How does an antibody hold a surface where acids and bases lie side by side? This site on the large ribosomal subunit protein bL17 spreads both kinds of charge across helices, strands and loops, with small nonpolar patches between them. A side chain that suits one neighbour may repel the next.

Target sequence: MARKLGRTTDHRMALLRNLASDLIIHERIETTEAKAKELKSVVEKMITLGKRGDLHARRQASSFLYNQEANENESVIQKLFDDVAPRYEDRQGGYTRVLKLGARQGDGANMAIIELV

Starting antibody Fv: VH: QVQLQQSGPRLVRPSQTLSLTCAISGDSISSKKAHWSWIRQSPSRGLEWLGRTRFYTKFFNDYAVSVKSRITVNPDTSRNQFTLQLNSVTPEDTALYYCARQPSRGSGGLGDAFDYWGQGTLVTVSS VL: QSALTQPASVSGSPGQSITISCTGTSSDVRYIYLVNWYQQHPDKAPKVLLYENDKRPSGVSSRFSGSKSGNTASLTISGLQAEDQADYHCSSDINKFTWVFGGGTKLTVL

Here is the predicted structure of the unmutated complex.
């Protein structure tokens, strides 16, 4: 019913928020190819918000990404706005790439690396 | 064309600070399209990346874990140069030190390869 | 100790092809994705030979080629010439923020 679909959506969104935060922190993560493709659009949207740089964009990014430390000196949001997004001021889109790794042992899932360009 | 010119003392006593300077011509220390690194080479460890400075909204530094507690890389925009400071040196820090440029990935350069290198400075740490 | 393993030395005669391997260790570099190769002649700084596994900068001979299979990158030099006698280094990032080099390979042209 609607709550079952809402719970599935909540679990999927929680996973995407974690993966997006992880990608901004580490700038390269390994995941399934399906998740990497979905994550690409999400993180590129976050980088677009970072390029706007205004308070509204910062609030939008904060409402999606988990506010955790990226390193000893900055949060994920700070890293997005102060470090990551400024790298791409001369570029429109294409801020990530997906590198296919093939099937993993065990369940045979198609794996990929997604990284910031 | 980019050129990197190194300077600094060639002899440093143990426990002191090793300090080297790299002057840049043909590019800018504050270019968003390049990162600026220190790399050393010794017979026992080969080439070893130490750290870098890079500029986007401000200067950011990244350091190798093995030296992170002792290293500082300082950009100087007015002189278009950057320095290496390595504190509390031991004879194991004896090496040929290079500065090097590394294009920002996606900037149209050679990926993240170190494409321009200084001439090298052999620094001996001994009493 | 280097996180990227290269053979200490290789040799070949003029006109032959040789291959130098670069393999990530299991401790610090579990996966290599994009590898750079450098050529270093005595008393000179390293020079970029290949980047992003197999791409050649302008001015580098097509005799130099690269490949990567799994966690091993390879540099192949075909038509070996006397001036190819040098040290060869691979490098890769560990985590986008830090880099490591292989231990280096001394190529002797017989």
């Amino acid at each position: 019913m609607a709550r079952k679909l809402g719970r599935t959506t909540d679990h999927r969104m929680a996973l995407l928020r974690n993966l997006a935060s992880d990608l901004i922190i580490h700038e390269r993560i390994e995941t399934t190819e399906a998740k990497a493709k979905e994550l690409k659009s999400v993180v590129e949207k976050m980088i677009t918000l970072g390029k706007r740089g205004d308070l509204h964009a910062r609030r939008q990014a904060s409402s999606f990404l988990y506010n955790q430390e990226a390193n000893e000196n900055e949060s994920v949001i700070q890293k997005l706005f102060d470090d990551v997004a400024p790298r791409y001021e001369d570029r429109q889109g294409g801020y990530t790439r997906v590198l296919k790794l093939g099937a993993r042992q065990g369940d045979g899932a198609n794996m990929a690396i997604i990284e910031l360009v | 064309q980019v050129q990197l010119q190194q300077s600094g003392p060639r002899l440093v006593r143990p426990s002191q600070t090793l300090s080297l300077t790299c002057a840049i011509s043909g590019d800018s220390i504050s270019s968003k399209k390049a990162h600026w690194s220190w790399i050393r080479q010794s017979p026992s460890r080969g080439l070893e990346w130490l750290g870098r400075t890079r500029f986007y909204t401000k200067f950011f530094n990244d350091y190798a874990v093995s030296v992170k507690s002792r290293i500082t890389v300082n950009p100087d925009t007015s002189r278009n140069q950057f320095t290496l400071q390595l504190n509390s040196v031991t004879p194991e820090d004896t090496a040929l030190y290079y500065c090097a440029r590394q294009p920002s990935r996606g900037s149209g350069g050679l990926g993240d390869a170190f494409d321009y290198w200084g001439q090298g400075t052999l620094v001996t740490v001994s009493s | 100790q280097s996180a990227l393993t290269q053979p200490a030395s290789v040799s070949g005669s003029p006109g032959q092809s040789i291959t130098i391997s670069c393999t990530g260790t299991s401790s610090d570099v579990r996966y290599i994705y994009l590898v750079n190769w450098y050529q270093q002649h005595p008393d000179k700084a390293p020079k970029v030979l290949l980047y992003e596994n197999d791409k050649r900068p302008s001015g580098v001979s097509s005799r130099f080629s690269g490949s990567k299979s799994g966690n091993t990158a390879s540099l192949t030099i075909s038509g070996l010439q006397a001036e190819d006698q040098a040290d060869y280094h691979c490098s890769s990032d560990i985590n986008k923020f830090t880099w490591v080099f292989g231990g280096g390979t001394k190529l002797t042209v017989l």

All structures and binding outcomes here come from computation, and none has been measured. Antibody residues carry H: (heavy chain) or L: (light chain) and are numbered sequentially along each chain; residues without a prefix belong to the target. Each design is built on and compared with the current lead, initially the starting antibody.

## Design 1

H:Arg54 forms a salt bridge with Asp83 near Arg87, L:Tyr33 rests against Arg28 and Ile113, and L:Phe97 against His26 and Glu27. What does H:Arg54Glu/L:Tyr33Asp/L:Phe97His do?

Prediction: A large loss, with no reliable bound arrangement. An acid facing Asp83 and poorer aromatic packing could both contribute, but their effects cannot be separated.

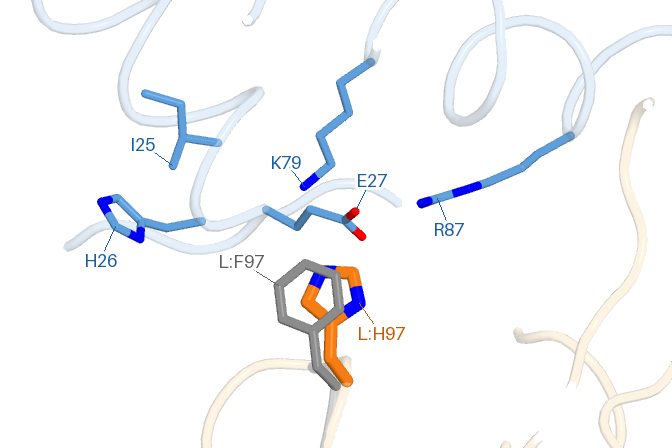
L:Phe97His laid onto the lead's pose near His26 and Glu27, with the old side chain gray, the new one orange and target residues blue. Each close-up shows one of several predicted models, with close polar atoms joined by dashes; the text goes by what most predictions agree on, which may be fewer bonds.

## Design 2

H:Thr57 hydrogen-bonds to the Asp82 backbone and touches Pro86. H:Arg105 pairs with Glu115 but lies near Arg28 and Arg97, while L:Glu52 grazes Arg97. How does H:Thr57His/H:Arg105Pro/L:Glu52Trp fare?

Prediction: Essentially no change, so the lead stays. Histidine meets Asp82, proline Val117 and tryptophan Arg97. New packing and reduced repulsion may offset the lost polar bonds.

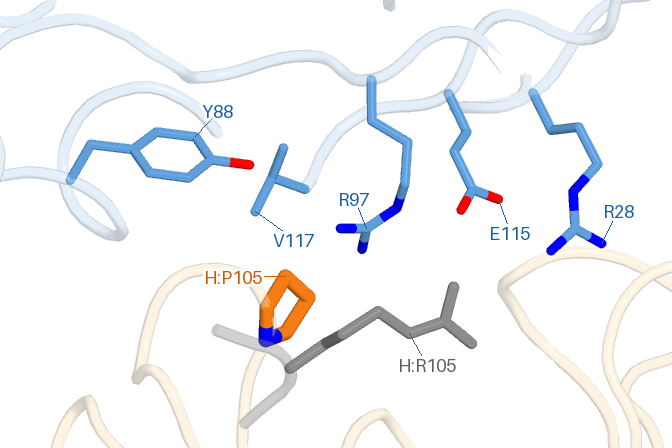
H:Arg105Pro with Arg28, Arg97, Glu115 and Val117.

## Design 3

L:Lys96 lies along Glu27 and Arg28 and hydrogen-bonds to the Leu116 backbone, while H:Arg54 pairs with Asp83. What follows from H:Arg54Ser/L:Lys96Leu?

Prediction: The loss is large, and the antibody cannot be placed with confidence. Both mutations remove a positive charge near a target acid, so either could be responsible.

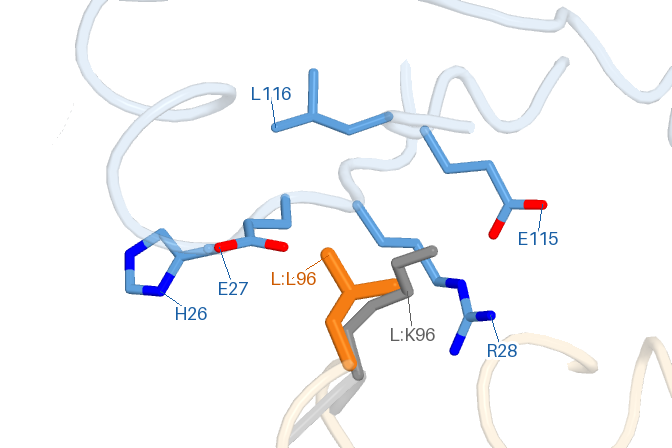
L:Lys96Leu laid onto the lead's pose beside Glu27, Arg28 and Leu116.

## Design 4

L:Asp93, in CDR-L3, forms a salt bridge with Arg28 on a target strand. What happens with L:Asp93Phe alone?

Prediction: This single mutation brings a large loss and leaves the pose uncertain. Phenylalanine cannot balance the arginine's charge, and its bulk may also fit poorly.

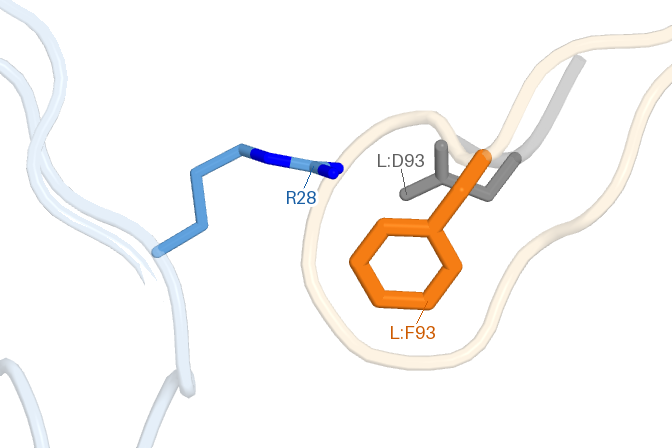
L:Asp93Phe beside Arg28.

## Design 5

H:Phe60 rests on Asp82 and Asp83, L:Tyr31 brushes Glu30, and L:Tyr33 covers Arg28 and Ile113. Where does H:Phe60Tyr/L:Tyr31Gly/L:Tyr33Phe rank?

Prediction: Far below the lead, a large loss without a dependable pose. Glycine removes a whole ring and may loosen CDR-L1, though the hydroxyl changes at the other two positions could also matter.

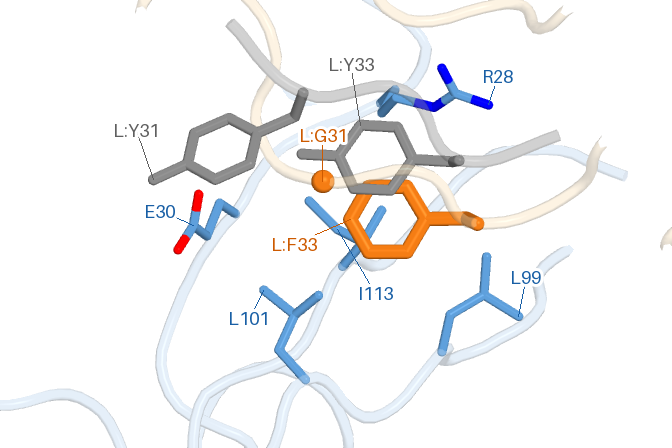
L:Tyr33Phe and L:Tyr31Gly with Arg28, Glu30 and Ile113.

## Design 6

L:Tyr33 and L:Asp93 both engage Arg28, one through packing and the other through charge. What comes of L:Tyr33Ser/L:Asp93Leu?

Prediction: A loss. Serine hydrogen-bonds to Glu115 and the leucine backbone to Arg28, while H:Arg105 replaces L:Lys96 in bonding to the Leu116 backbone. These bonds apparently fail to repay the missing salt bridge and ring.

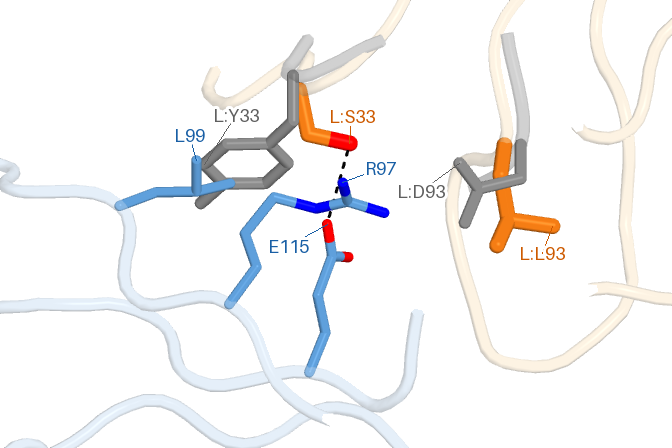
L:Tyr33Ser/L:Asp93Leu near Arg97, Leu99 and Glu115, with the lead laid onto the new pose.

## Design 7

H:Arg105, in CDR-H3, sits among Glu115, Arg28 and Arg97. L:Tyr33 contacts Arg28 and Ile113, and L:Ile94 just reaches Arg28. How does H:Arg105Pro/L:Tyr33Leu/L:Ile94Leu compare?

Prediction: A gain, making this the current lead. L:Leu33 keeps the tyrosine's partners and adds Leu99, and L:Tyr31 acquires a hydrogen bond to Glu30. Proline only grazes Arg87 and Val117, and L:Leu94 remains marginal.

Better nonpolar packing and less crowding of positive charge are plausible reasons. No mutation earns the credit alone, and the same proline appears in the neutral Design 2.

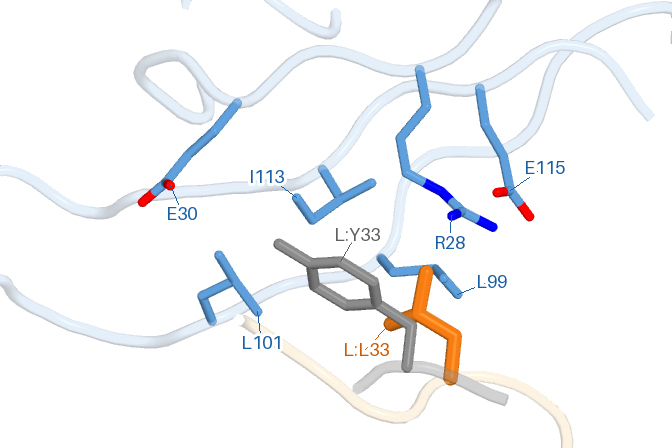
L:Tyr33Leu with Arg28, Leu99 and Ile113.

## Design 8

Two CDR-H2 rings lie on helical residues: H:Tyr56 on Pro86 and Arg87, and H:Phe60 on Asp82 and Asp83. What is the effect of H:Tyr56Gly/H:Phe60Ile?

Prediction: Little difference, and the lead is kept. Both new residues make only faint contact. H:Lys32 trades its Glu89 salt bridge for packing against Pro86, and H:Thr57 and L:Tyr31 lose hydrogen bonds. The contacts do not explain why this costs so little.

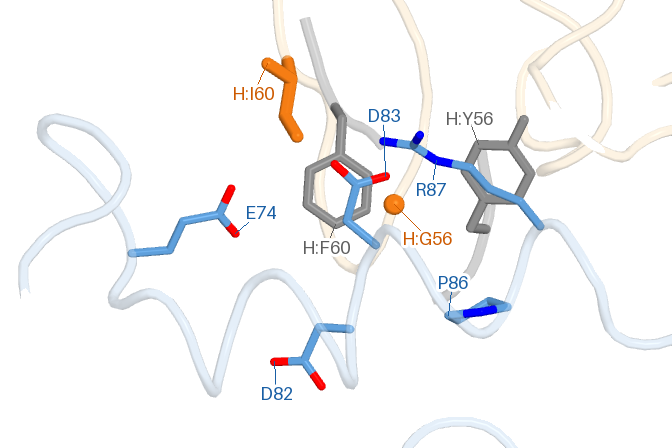
H:Tyr56Gly/H:Phe60Ile with Asp82, Asp83, Pro86 and Arg87.

## Design 9

H:Gly106, in CDR-H3, scarcely reaches Arg91. What does H:Gly106Trp bring?

Prediction: Neither gain nor loss, so it is not carried forward. Tryptophan lies against Tyr88, Arg91 and Val117, while H:Lys33 loses a salt bridge with Asp90. There seems to be room for a ring, but no net reward.

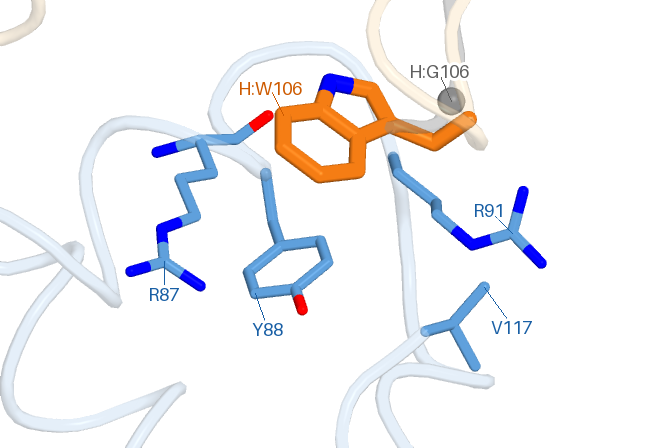
H:Gly106Trp among Tyr88, Arg91 and Val117.

## Design 10

L:Tyr31 now hydrogen-bonds to Glu30 and rests on Leu101 and Ile113, and L:Asp93 still pairs with Arg28. How does L:Tyr31Trp/L:Asp93Gln turn out?

Prediction: A large loss follows, with no trustworthy pose. Glutamine is polar but uncharged, so the missing salt bridge is a likely cause, as in Design 4. Tryptophan's bulk and lack of a hydroxyl may add to it.

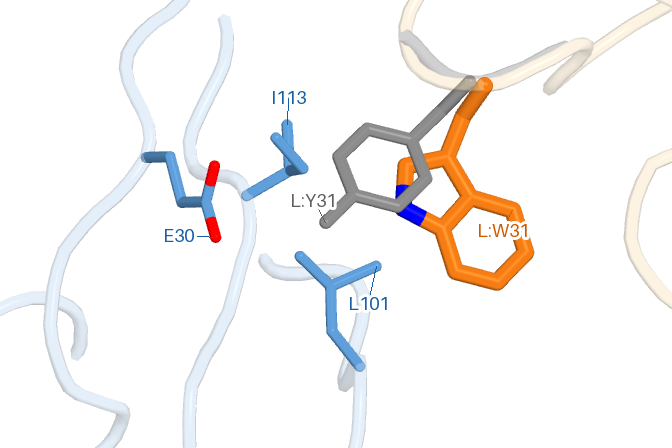
L:Tyr31Trp laid onto the lead's pose by Glu30, Leu101 and Ile113.

## Design 11

H:Thr57 touches Asp82 and hydrogen-bonds to its backbone. What does H:Thr57Ser change?

Prediction: The design is level with the lead, which stays. Serine preserves both contacts, suggesting that threonine's methyl group adds little. The H:Lys33 bridge to Asp90 disappears without evident cost.

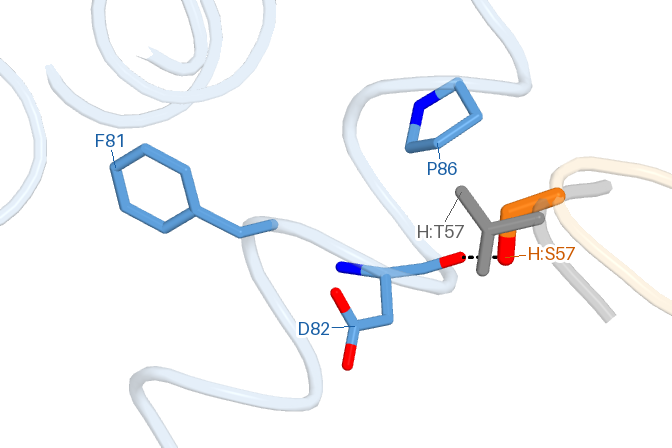
H:Thr57Ser with Phe81, Asp82 and Pro86.

## Design 12

L:Leu33 sits against Arg28, Leu99 and Ile113 on the target's strands. How does L:Leu33Phe perform?

Prediction: About the same, and leucine is retained. Phenylalanine reaches the same three residues, so this patch appears to accept either nonpolar shape. H:Lys33 again parts from Asp90.

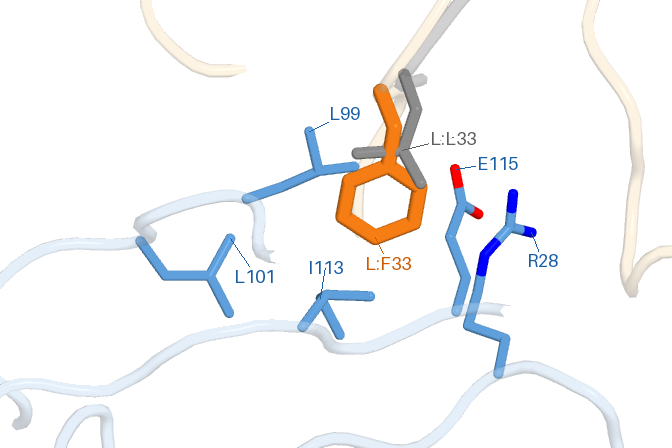
L:Leu33Phe against Arg28, Leu99 and Ile113.

## Design 13

L:Leu34, in CDR-L1, makes only glancing contact with Arg97. What results from L:Leu34Gln?

Prediction: The mutation yields a gain and joins the current lead. Glutamine has no persistent target partner, so contacts do not explain the result. A polar side chain may simply suit the edge of the interface better.

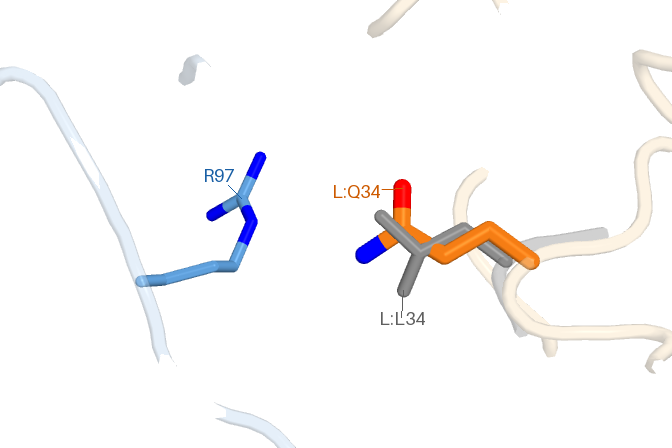
L:Leu34Gln near Arg97.

## Design 14

H:Lys32, in CDR-H1, forms a salt bridge with Glu89 on a target loop, and L:Asn95 skims His26 and Arg28. Where does H:Lys32His/L:Asn95Trp land?

Prediction: Well behind, with a large loss. Histidine only brushes Glu89 and Asp90, and tryptophan Arg28. L:Tyr31 slips off Ile113 and L:Lys96 off Arg28. Mostly neutral histidine gives up the salt bridge, but Design 8 tolerates losing that bridge, so disturbed light-chain packing may matter too.

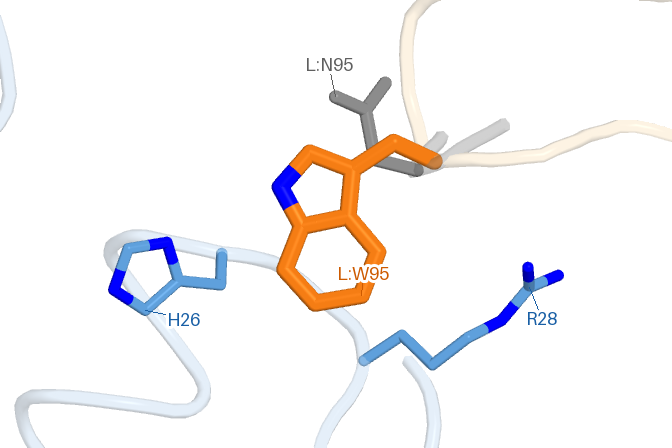
L:Asn95Trp beside His26 and Arg28.

## Design 15

H:Lys32 pairs with Glu89, while H:Gly106 has no lasting target contact in the current lead. What does H:Lys32Arg/H:Gly106Ala do?

Prediction: A gain, and both mutations pass into the current lead. Arginine keeps the Glu89 bridge, and alanine settles against Arg87 and Tyr88. Its methyl group may fill a gap or stiffen CDR-H3, although neither mutation is tested alone.

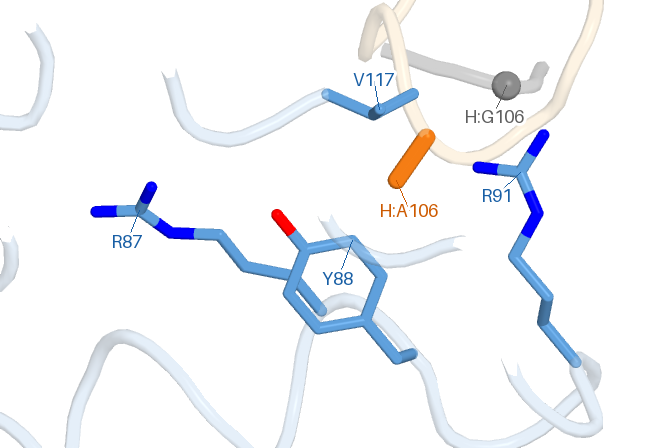
H:Gly106Ala with Arg87 and Tyr88.

## Design 16

H:Arg32 and L:Asp93 form salt bridges with Glu89 and Arg28, respectively. How does H:Arg32Leu/L:Asp93Thr fare?

Prediction: It suffers a large loss. Leucine finds no stable partner, and threonine holds Arg28 through a backbone hydrogen bond. H:Ala106 also leaves Arg87, and L:Tyr31 leaves Leu101. Removing two charge pairs probably loosens both chains' grip.

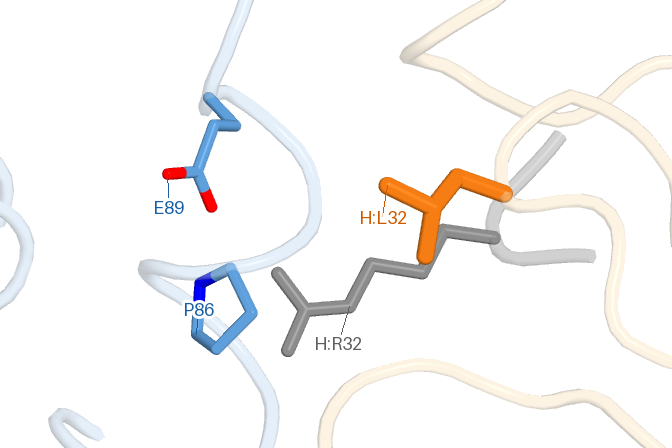
H:Arg32Leu near Pro86 and Glu89.

## What the predictions favor

Design 15 ranks best overall, with a large predicted gain over the start and a confidently modelled interface. It carries H:Lys32Arg/H:Arg105Pro/H:Gly106Ala/L:Tyr33Leu/L:Leu34Gln/L:Ile94Leu.

Final antibody Fv: VH: QVQLQQSGPRLVRPSQTLSLTCAISGDSISSRKAHWSWIRQSPSRGLEWLGRTRFYTKFFNDYAVSVKSRITVNPDTSRNQFTLQLNSVTPEDTALYYCARQPSPASGGLGDAFDYWGQGTLVTVSS VL: QSALTQPASVSGSPGQSITISCTGTSSDVRYILQVNWYQQHPDKAPKVLLYENDKRPSGVSSRFSGSKSGNTASLTISGLQAEDQADYHCSSDLNKFTWVFGGGTKLTVL

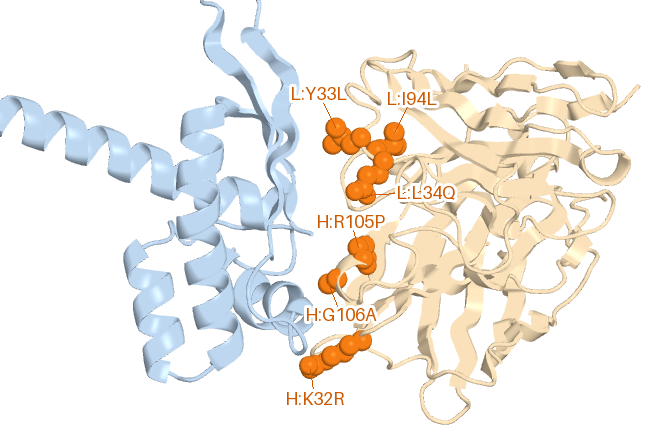
The final complex, with the target pale blue, the antibody pale orange and side chains that differ from the start as orange spheres.

The predictions favor matched charges around modest nonpolar packing. The clearest case is L:Asp93 opposite Arg28, since every design replacing it loses ground. They also favor a positive residue at H:32 facing Glu89, H:Arg54 facing Asp83, and L:Lys96 by Glu115 and the Leu116 backbone, although that evidence comes from combined mutations.

For packing, the favored designs put leucine or phenylalanine at L:33 against Leu99, keep L:Tyr31 on Glu30, Leu101 and Ile113, and keep L:Phe97 on His26 and Glu27. The best also has uncharged H:Pro105, small H:Ala106 against Arg87 and Tyr88, and polar L:Gln34 at the rim. Either threonine or serine serves at H:57, and the rings at H:56 and H:60 appear replaceable.

The predictions argue against neutralizing or reversing the charges at L:93, L:96, H:32 and H:54, and against small polar residues at L:33. Bulk for its own sake also finds no support, as no design introducing a tryptophan shows a predicted gain.